# Minibinder variants against a bacterial beta-hydroxyacyl-ACP dehydratase

Target sequence: MRWIWIDRFVEFKPGVSATAVKNVSLAEEHLHDHWEDFPMMPASLIIEGMAQTAGMLVGQARDFQEKVILAKISKAELPEPVLPGDQLRYHAEITTITDQAASTHGTVFKNDREIGTIDLMFSHIDQNLQGMKFPEENFVFTGQFLRLLAGFDLKPPPAGAASSGPDRPGQAPEAPAK

Starting binder sequence: MSELEKIERKLYKRAKEILKKYNLEVEIPTEFVIEDDDIYIIVPLKPGYAGKRFTEDSEDVRVEARGGKLYVFAR

Predicted structure:
């Protein structure tokens, strides 16, 4: 099952910032989740789209060598509805990054107008550690997510890091079907 | 469904129960806020309900009506 809440990246600056977009269509069933007669994008799914944008930014900063888990939503302010026909634009900036964690400041745009902010904190999990389990409900890199970066000129990995894998941007963990 | 999605659905479900209980009408759908440890929505009410003022607590949701709005907090 695919859990993708961004349509494409429109800008990607490794280690700095990234921008992705999502078009909202009336055909989407989740627009009816809260009000029967007023279709709107649920705020939790807007936050998911930002988390996927920021998570790819943070993950690329570590060459996708580690899983990135959403640890905390530090702040979210979404003061107006997002409706069918709108385009969401997610702009994520890294504010801090360490060996174990990263923080991002996210700005949400609707039809090129800023409408809100989402601040996130991520933890890194080394995929080579035995016995570690991924929280499947958090951000997990897959081949489909990494394909969204096709067409961006990203830095090659350091020579020592590259010796562990045959396909750096196409590496996708296999997830069990549910 | 993520934990945040579950919380959001719970807040809207409770908001609808309160709107029905107090015979209130929504003006325009909702703000969503996460700040510090609070997760809540703000449900604006149609004109004529600005004087409504109450608090409704349940085990896992608090609703405050004030200033022509419902504030619906996860607990």

All structures and binding outcomes described here are computational predictions, and none comes from an experiment.

## The first helix and the following loop

The first variant changes binder Leu4 to Glu, Arg9 to Leu and Pro29 to Phe, and predicted affinity decreases. In the helix, Glu4 gives up packing on target Ile47 and sits near the like-charged target Glu48, while Leu9 cannot keep the salt bridge to target Asp33. These changes probably outweigh the closer contact of Phe29, in the loop, with target Pro81.

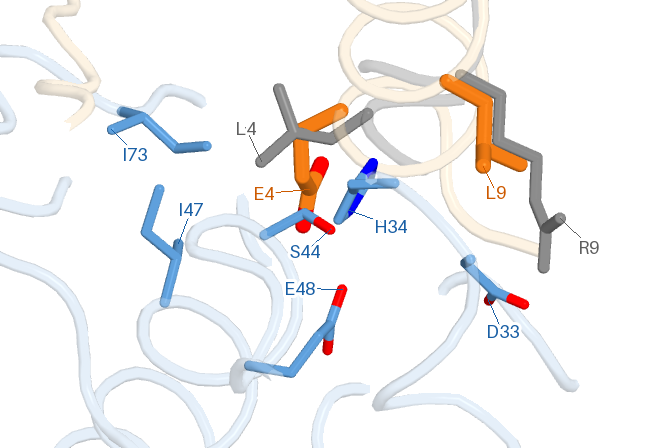
Leu4 to Glu and Arg9 to Leu near target Asp33, Ile47 and Glu48, with old side chains gray, new ones orange and target residues blue. Here and below, any dashes link polar atoms that lie close in one sampled model; the text counts only contacts that most of the models share.

Together, Lys16 to Arg, Pro29 to Asn and Glu31 to Lys are predicted to improve binding. Arg16 keeps lysine's contacts with target His34 and Trp35 and adds a hydrogen bond to the target Asp33 backbone. In the first strand, Lys31 forms a salt bridge with target Glu77, a plausible benefit of reversing the charge. Asn29 only grazes the target. No substitution can be credited alone, and all three enter the parent sequence, the baseline for later variants.

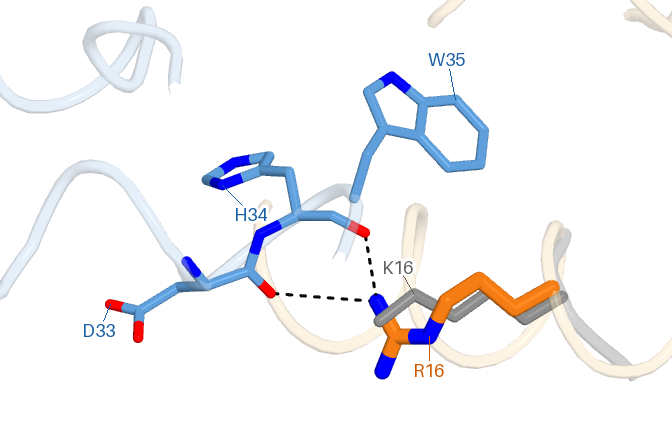
Lys16 to Arg beside target Asp33, His34 and Trp35.

With Leu4 to Trp, Ile28 to Ala and Phe32 to Gln, predicted affinity decreases sharply. Positions 4 and 32 both lose target Ile47, and the short Ala28 no longer reaches target Phe38. Gln32 retains its backbone hydrogen bond to target Leu78, which suggests that strand pairing needs hydrophobic packing alongside it.

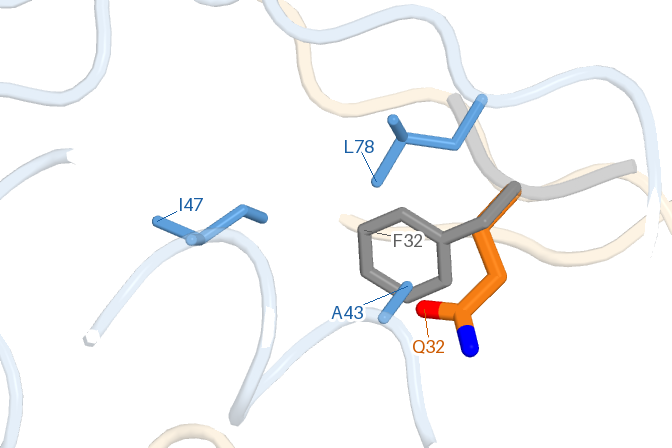
Phe32 to Gln with target Ala43, Ile47 and Leu78.

A variant carrying Ser2 to Thr, Tyr12 to Ser and Arg16 to Asp scores below the parent sequence. Asp16 trades arginine's hydrogen bonds for one to the backbone of target Glu36, whose charge may repel it. Ser12 still contacts target His34 and Trp35, but binder Leu19 and Val43 lose that tryptophan. Thr2 picks up target Trp3, evidently too little to compensate.

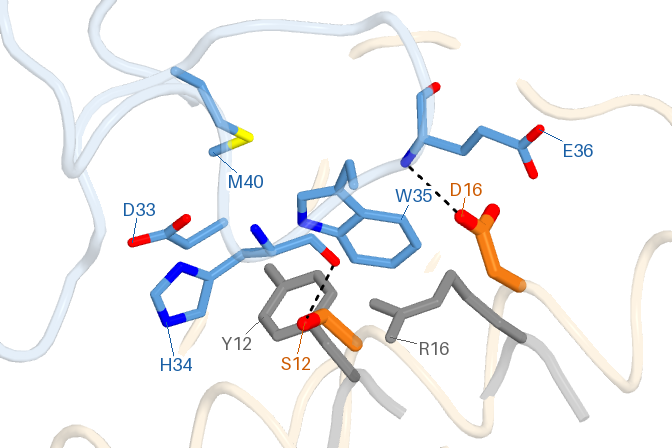
Arg16 to Asp and Tyr12 to Ser near target His34, Trp35 and Glu36.

Ser2 to His, Tyr12 to Leu and Glu35 to Gln are predicted to impair binding severely. His2 packs on target Trp3, and binder position 35 stays peripheral. The clearest loss is at Leu12, which keeps target His34 but not Trp35, although this may not explain so large a drop.

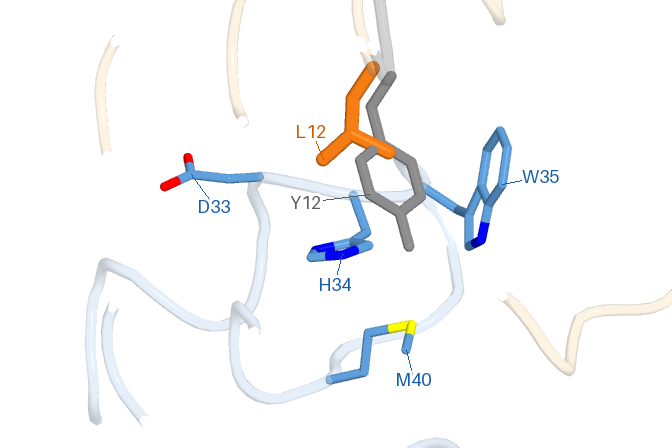
Tyr12 to Leu beside target His34 and Trp35.

## The first strand and the middle of the helix

The combination of Tyr12 to Phe, Ile28 to Ala and Ile34 to Pro is far inferior by the score. The binder shifts on the target, and Ala28 again loses target Phe38, though Phe12 keeps tyrosine's packing partners. Proline has no amide hydrogen and fits strands poorly, which probably explains why position 34 loses its backbone hydrogen bond to target Ala76.

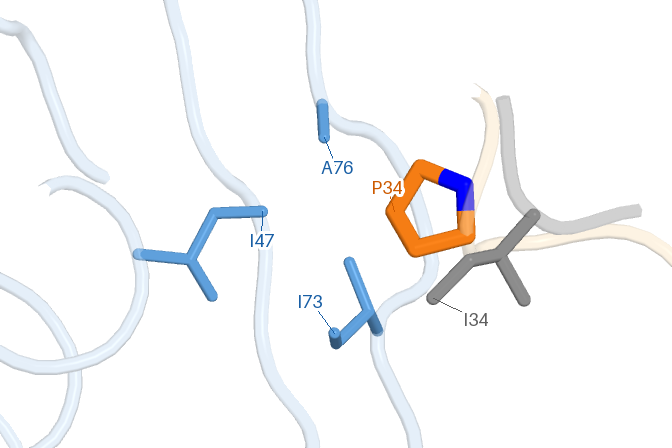
Ile34 to Pro near target Ile47, Ile73 and Ala76, with the old binder laid onto the new pose.

Predicted affinity decreases steeply with Glu8 to Met, Arg9 to Lys and Asn29 to Gln. The Glu8 carboxylate accepts hydrogen bonds from target His34 and Ser44 and from the backbone of Ala43 and Ser44, at the start of a target helix. Methionine makes none of these, the likeliest cause of the drop. Lys9 also loses the salt bridge to target Asp33, while Gln29 remains marginal.

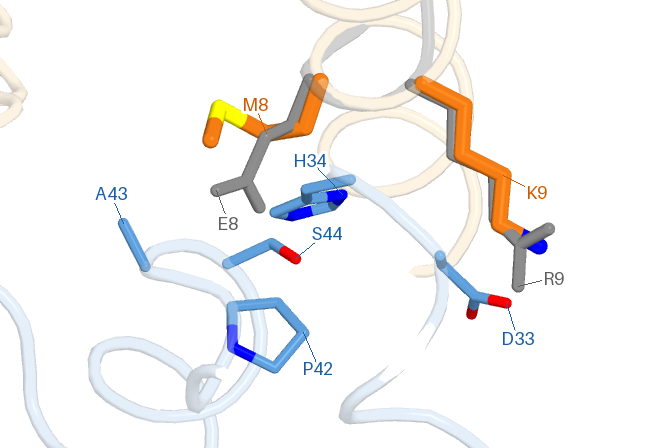
Glu8 to Met and Arg9 to Lys with target Asp33, His34, Ala43 and Ser44.

The variant with Arg9 to Lys, Asn29 to Ile and Ile34 to Trp scores far below the parent sequence. Here Lys9 does bridge to target Asp33, Ile29 packs on target Pro81, and Trp34 preserves isoleucine's contacts with target Ile73 and Ala76. Tryptophan may be too bulky, but the contacts do not explain the result.

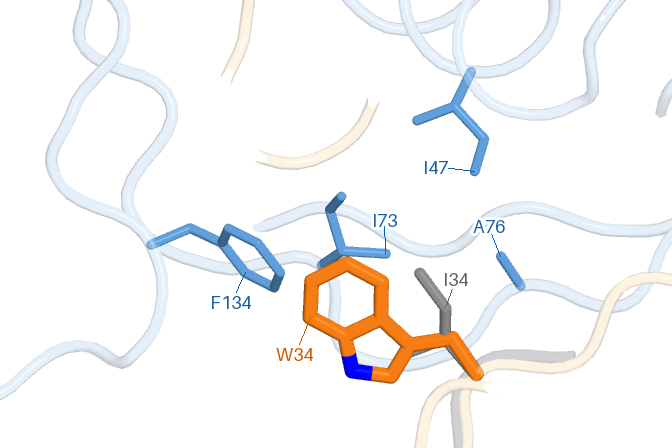
Ile34 to Trp among target Ile47, Ile73, Ala76 and Phe134.

Leu4 to Met, Glu5 to Ser and Ile28 to Leu leave predicted affinity about the same. Met4 loses target Ile47, Ser5 is as weakly engaged as the glutamate, and Leu28 packs on target Trp35 as well as Phe38. A small loss and gain may cancel, and the parent sequence is retained.

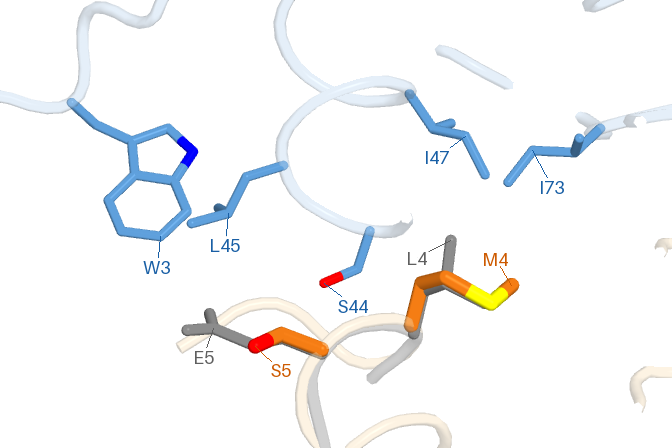
Leu4 to Met and Glu5 to Ser near target Trp3, Ser44, Leu45 and Ile47.

Changing Glu8 to Phe, Tyr12 to Glu and Thr30 to Ile is predicted to impair binding greatly. Like methionine, Phe8 cannot supply the glutamate's hydrogen bonds. Glu12 bonds to target His34 but leaves Trp35, and the packing of binder Ile30 on that tryptophan apparently cannot make up for these losses.

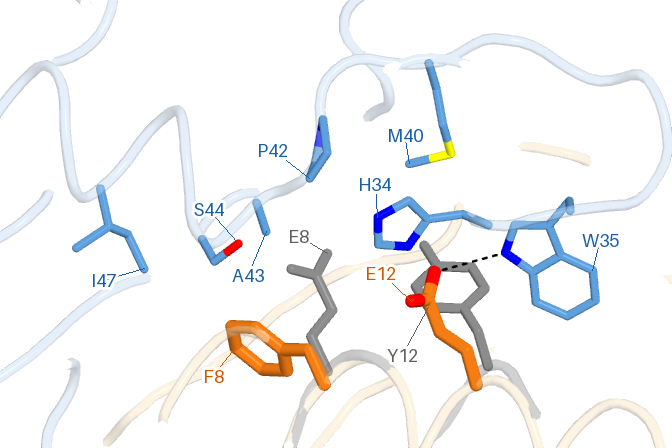
Glu8 to Phe and Tyr12 to Glu with target His34, Trp35, Ala43 and Ser44.

## Around binder Phe32

Arg9 to Tyr, Phe32 to Ile and Asp37 to Asn give a large decrease in predicted affinity. Tyr9 forfeits the salt bridge to target Asp33, and the shorter Ile32 stays paired with target Leu78 but misses Ile47. New contacts, from binder Asn37 to target Lys133 and binder Asp36 to target Lys72 and Ser74, do not rescue the variant.

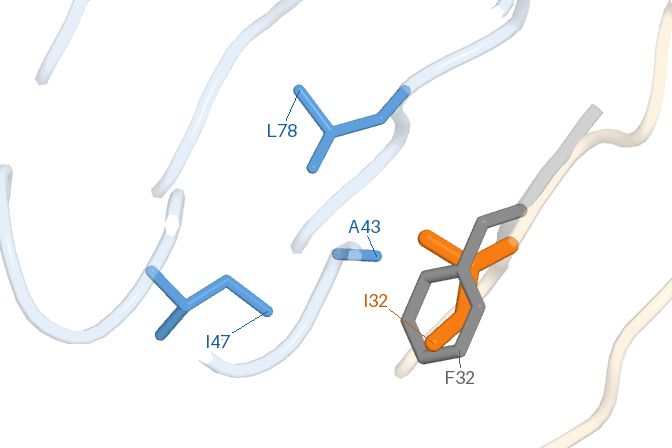
Phe32 to Ile beside target Ala43, Ile47 and Leu78.

With Leu4 to Phe, Tyr12 to Leu and Phe32 to Tyr, the binder scores far below the parent sequence. All three positions normally pack on the target, but this variant's placement is too uncertain for its contacts to be interpreted.

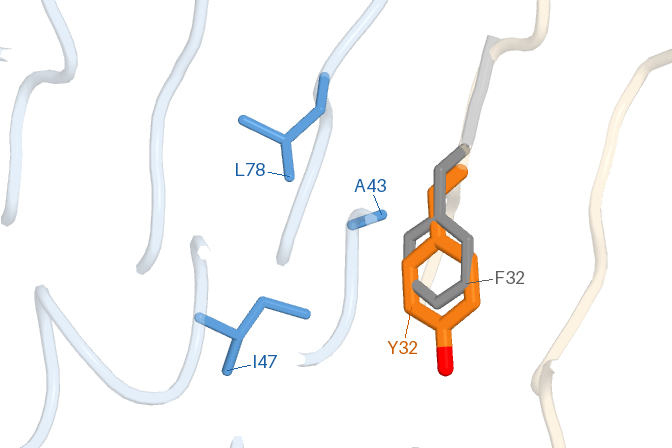
Phe32 to Tyr with target Ala43, Ile47 and Leu78.

Tyr12 to Asn, Lys31 to Phe and Val33 to Phe together are markedly inferior by the score. Phe31 loses the salt bridge to target Glu77, leaving that acid against the nonpolar binder Phe33 and near binder Glu35, a probably unfavorable setting. Asn12 hydrogen-bonds to target His34, while binder Glu8 loses its own bond to that residue.

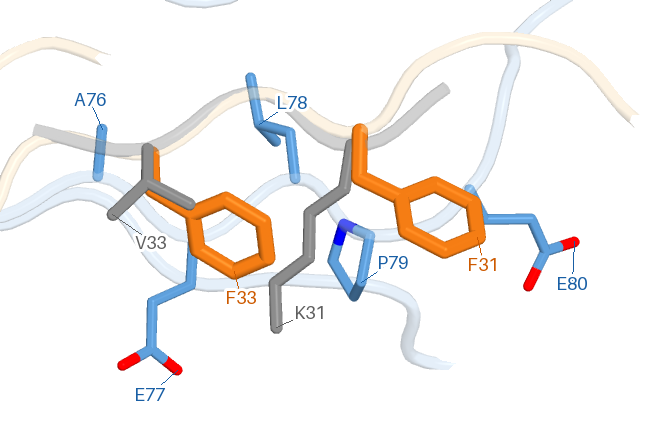
Lys31 to Phe and Val33 to Phe along target Ala76 to Glu80.

## The helix face and neighboring loop and strand

Predicted affinity decreases for Glu5 to Leu, Arg9 to Ser and Arg16 to Pro. Leu5 gains packing on target Pro42 and Ser44, but Ser9 cannot reach target Asp33. Pro16 keeps target Trp35 while losing arginine's hydrogen bonds, and may also strain the binder's helix.

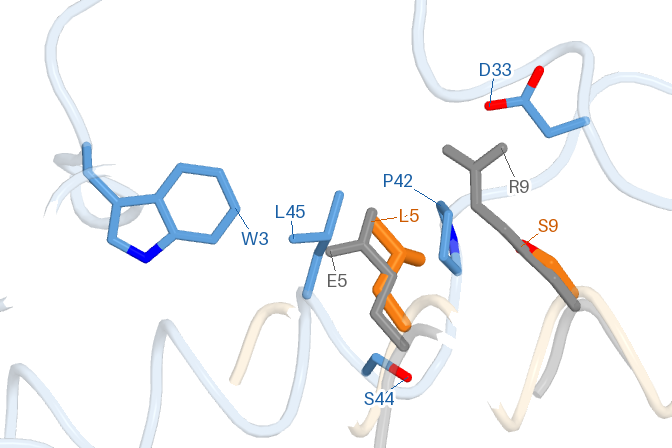
Glu5 to Leu and Arg9 to Ser near target Asp33, Pro42 and Ser44.

Arg9 to Gln, Phe32 to Tyr and Val33 to Asn are predicted to impair binding strongly. Neutral Gln9 loses the salt bridge to target Asp33, and Asn33 hardly meets the target. Tyr32 keeps phenylalanine's contacts, so any cost there is uncertain, though its hydroxyl may be poorly suited to the nonpolar target Ala43 and Ile47.

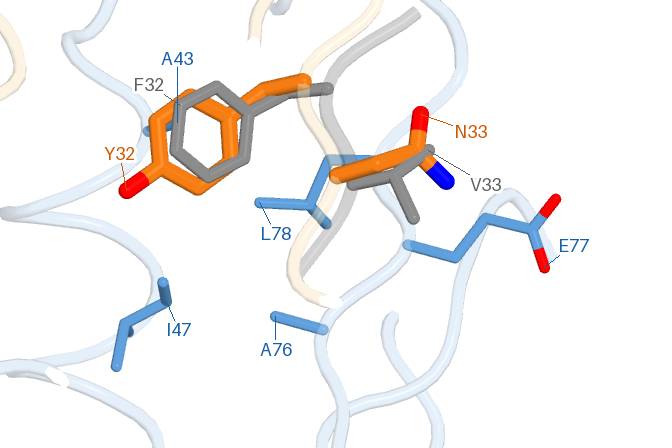
Phe32 to Tyr and Val33 to Asn with target Ala43, Ile47, Glu77 and Leu78.

The variant with Glu3 to Arg, Glu5 to Gln and Ile28 to Tyr scores above the parent sequence. Where isoleucine packed only on target Phe38, Tyr28 adds Trp35 and a hydrogen bond to target Asp37. Gln5 settles against target Trp3, Ser44 and Leu45, which the glutamate only brushed, while Arg3 gives up a contact with target Pro135. The gains at 5 and 28 plausibly account for the result, though neither is isolated. All three substitutions are carried forward.

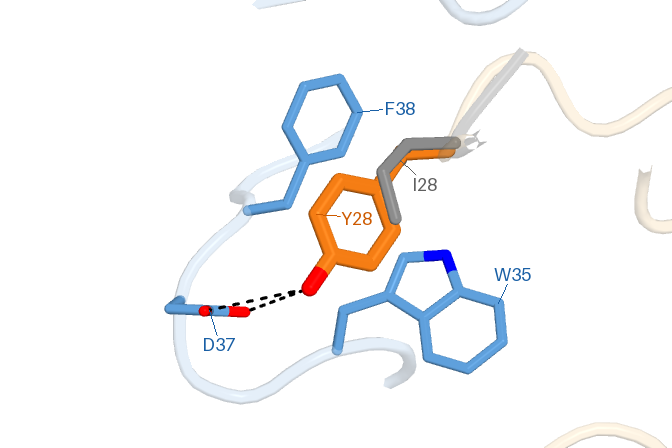
Ile28 to Tyr with target Trp35, Asp37 and Phe38.

## The resulting interface

This last variant is the best design overall. It scores far above the starting binder and has a confidently predicted interface, carrying Arg3, Gln5, Arg16, Tyr28, Asn29 and Lys31.

Final binder sequence: MSRLQKIERKLYKRAREILKKYNLEVEYNTKFVIEDDDIYIIVPLKPGYAGKRFTEDSEDVRVEARGGKLYVFAR

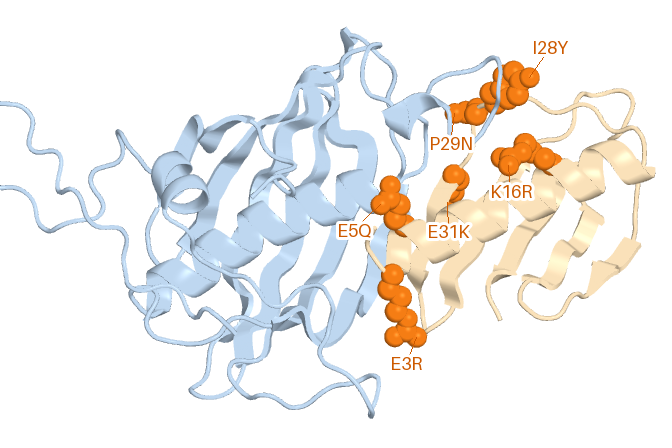
The final complex, with the target pale blue, the binder pale orange and side chains that differ from the start as orange spheres.

Because substitutions come in groups, preferences at single positions are inferences. On the binder's helix, the predictions favor Glu8 as a hydrogen-bond acceptor for target His34, Ala43 and Ser44, and Arg9 as a positive partner for target Asp33. They favor surrounding target Trp35 with binder Tyr12, Arg16, Leu19, Tyr28 and Val43, with Tyr28 providing both a ring for target Phe38 and a hydroxyl for target Asp37.

Along the binder's strand, the predictions favor Lys31 opposite target Glu77, and hydrophobic Phe32 and Ile34 with their backbones paired to target Leu78 and Ala76. Binder Leu4 joins Phe32 in covering target Ile47. They disfavor nonpolar residues at binder position 8, loss of charge at 9 or 31, acids at 4 or 16, alanine at 28, proline at 16 or 34, tryptophan at 34, and every replacement tried for Tyr12 or Phe32.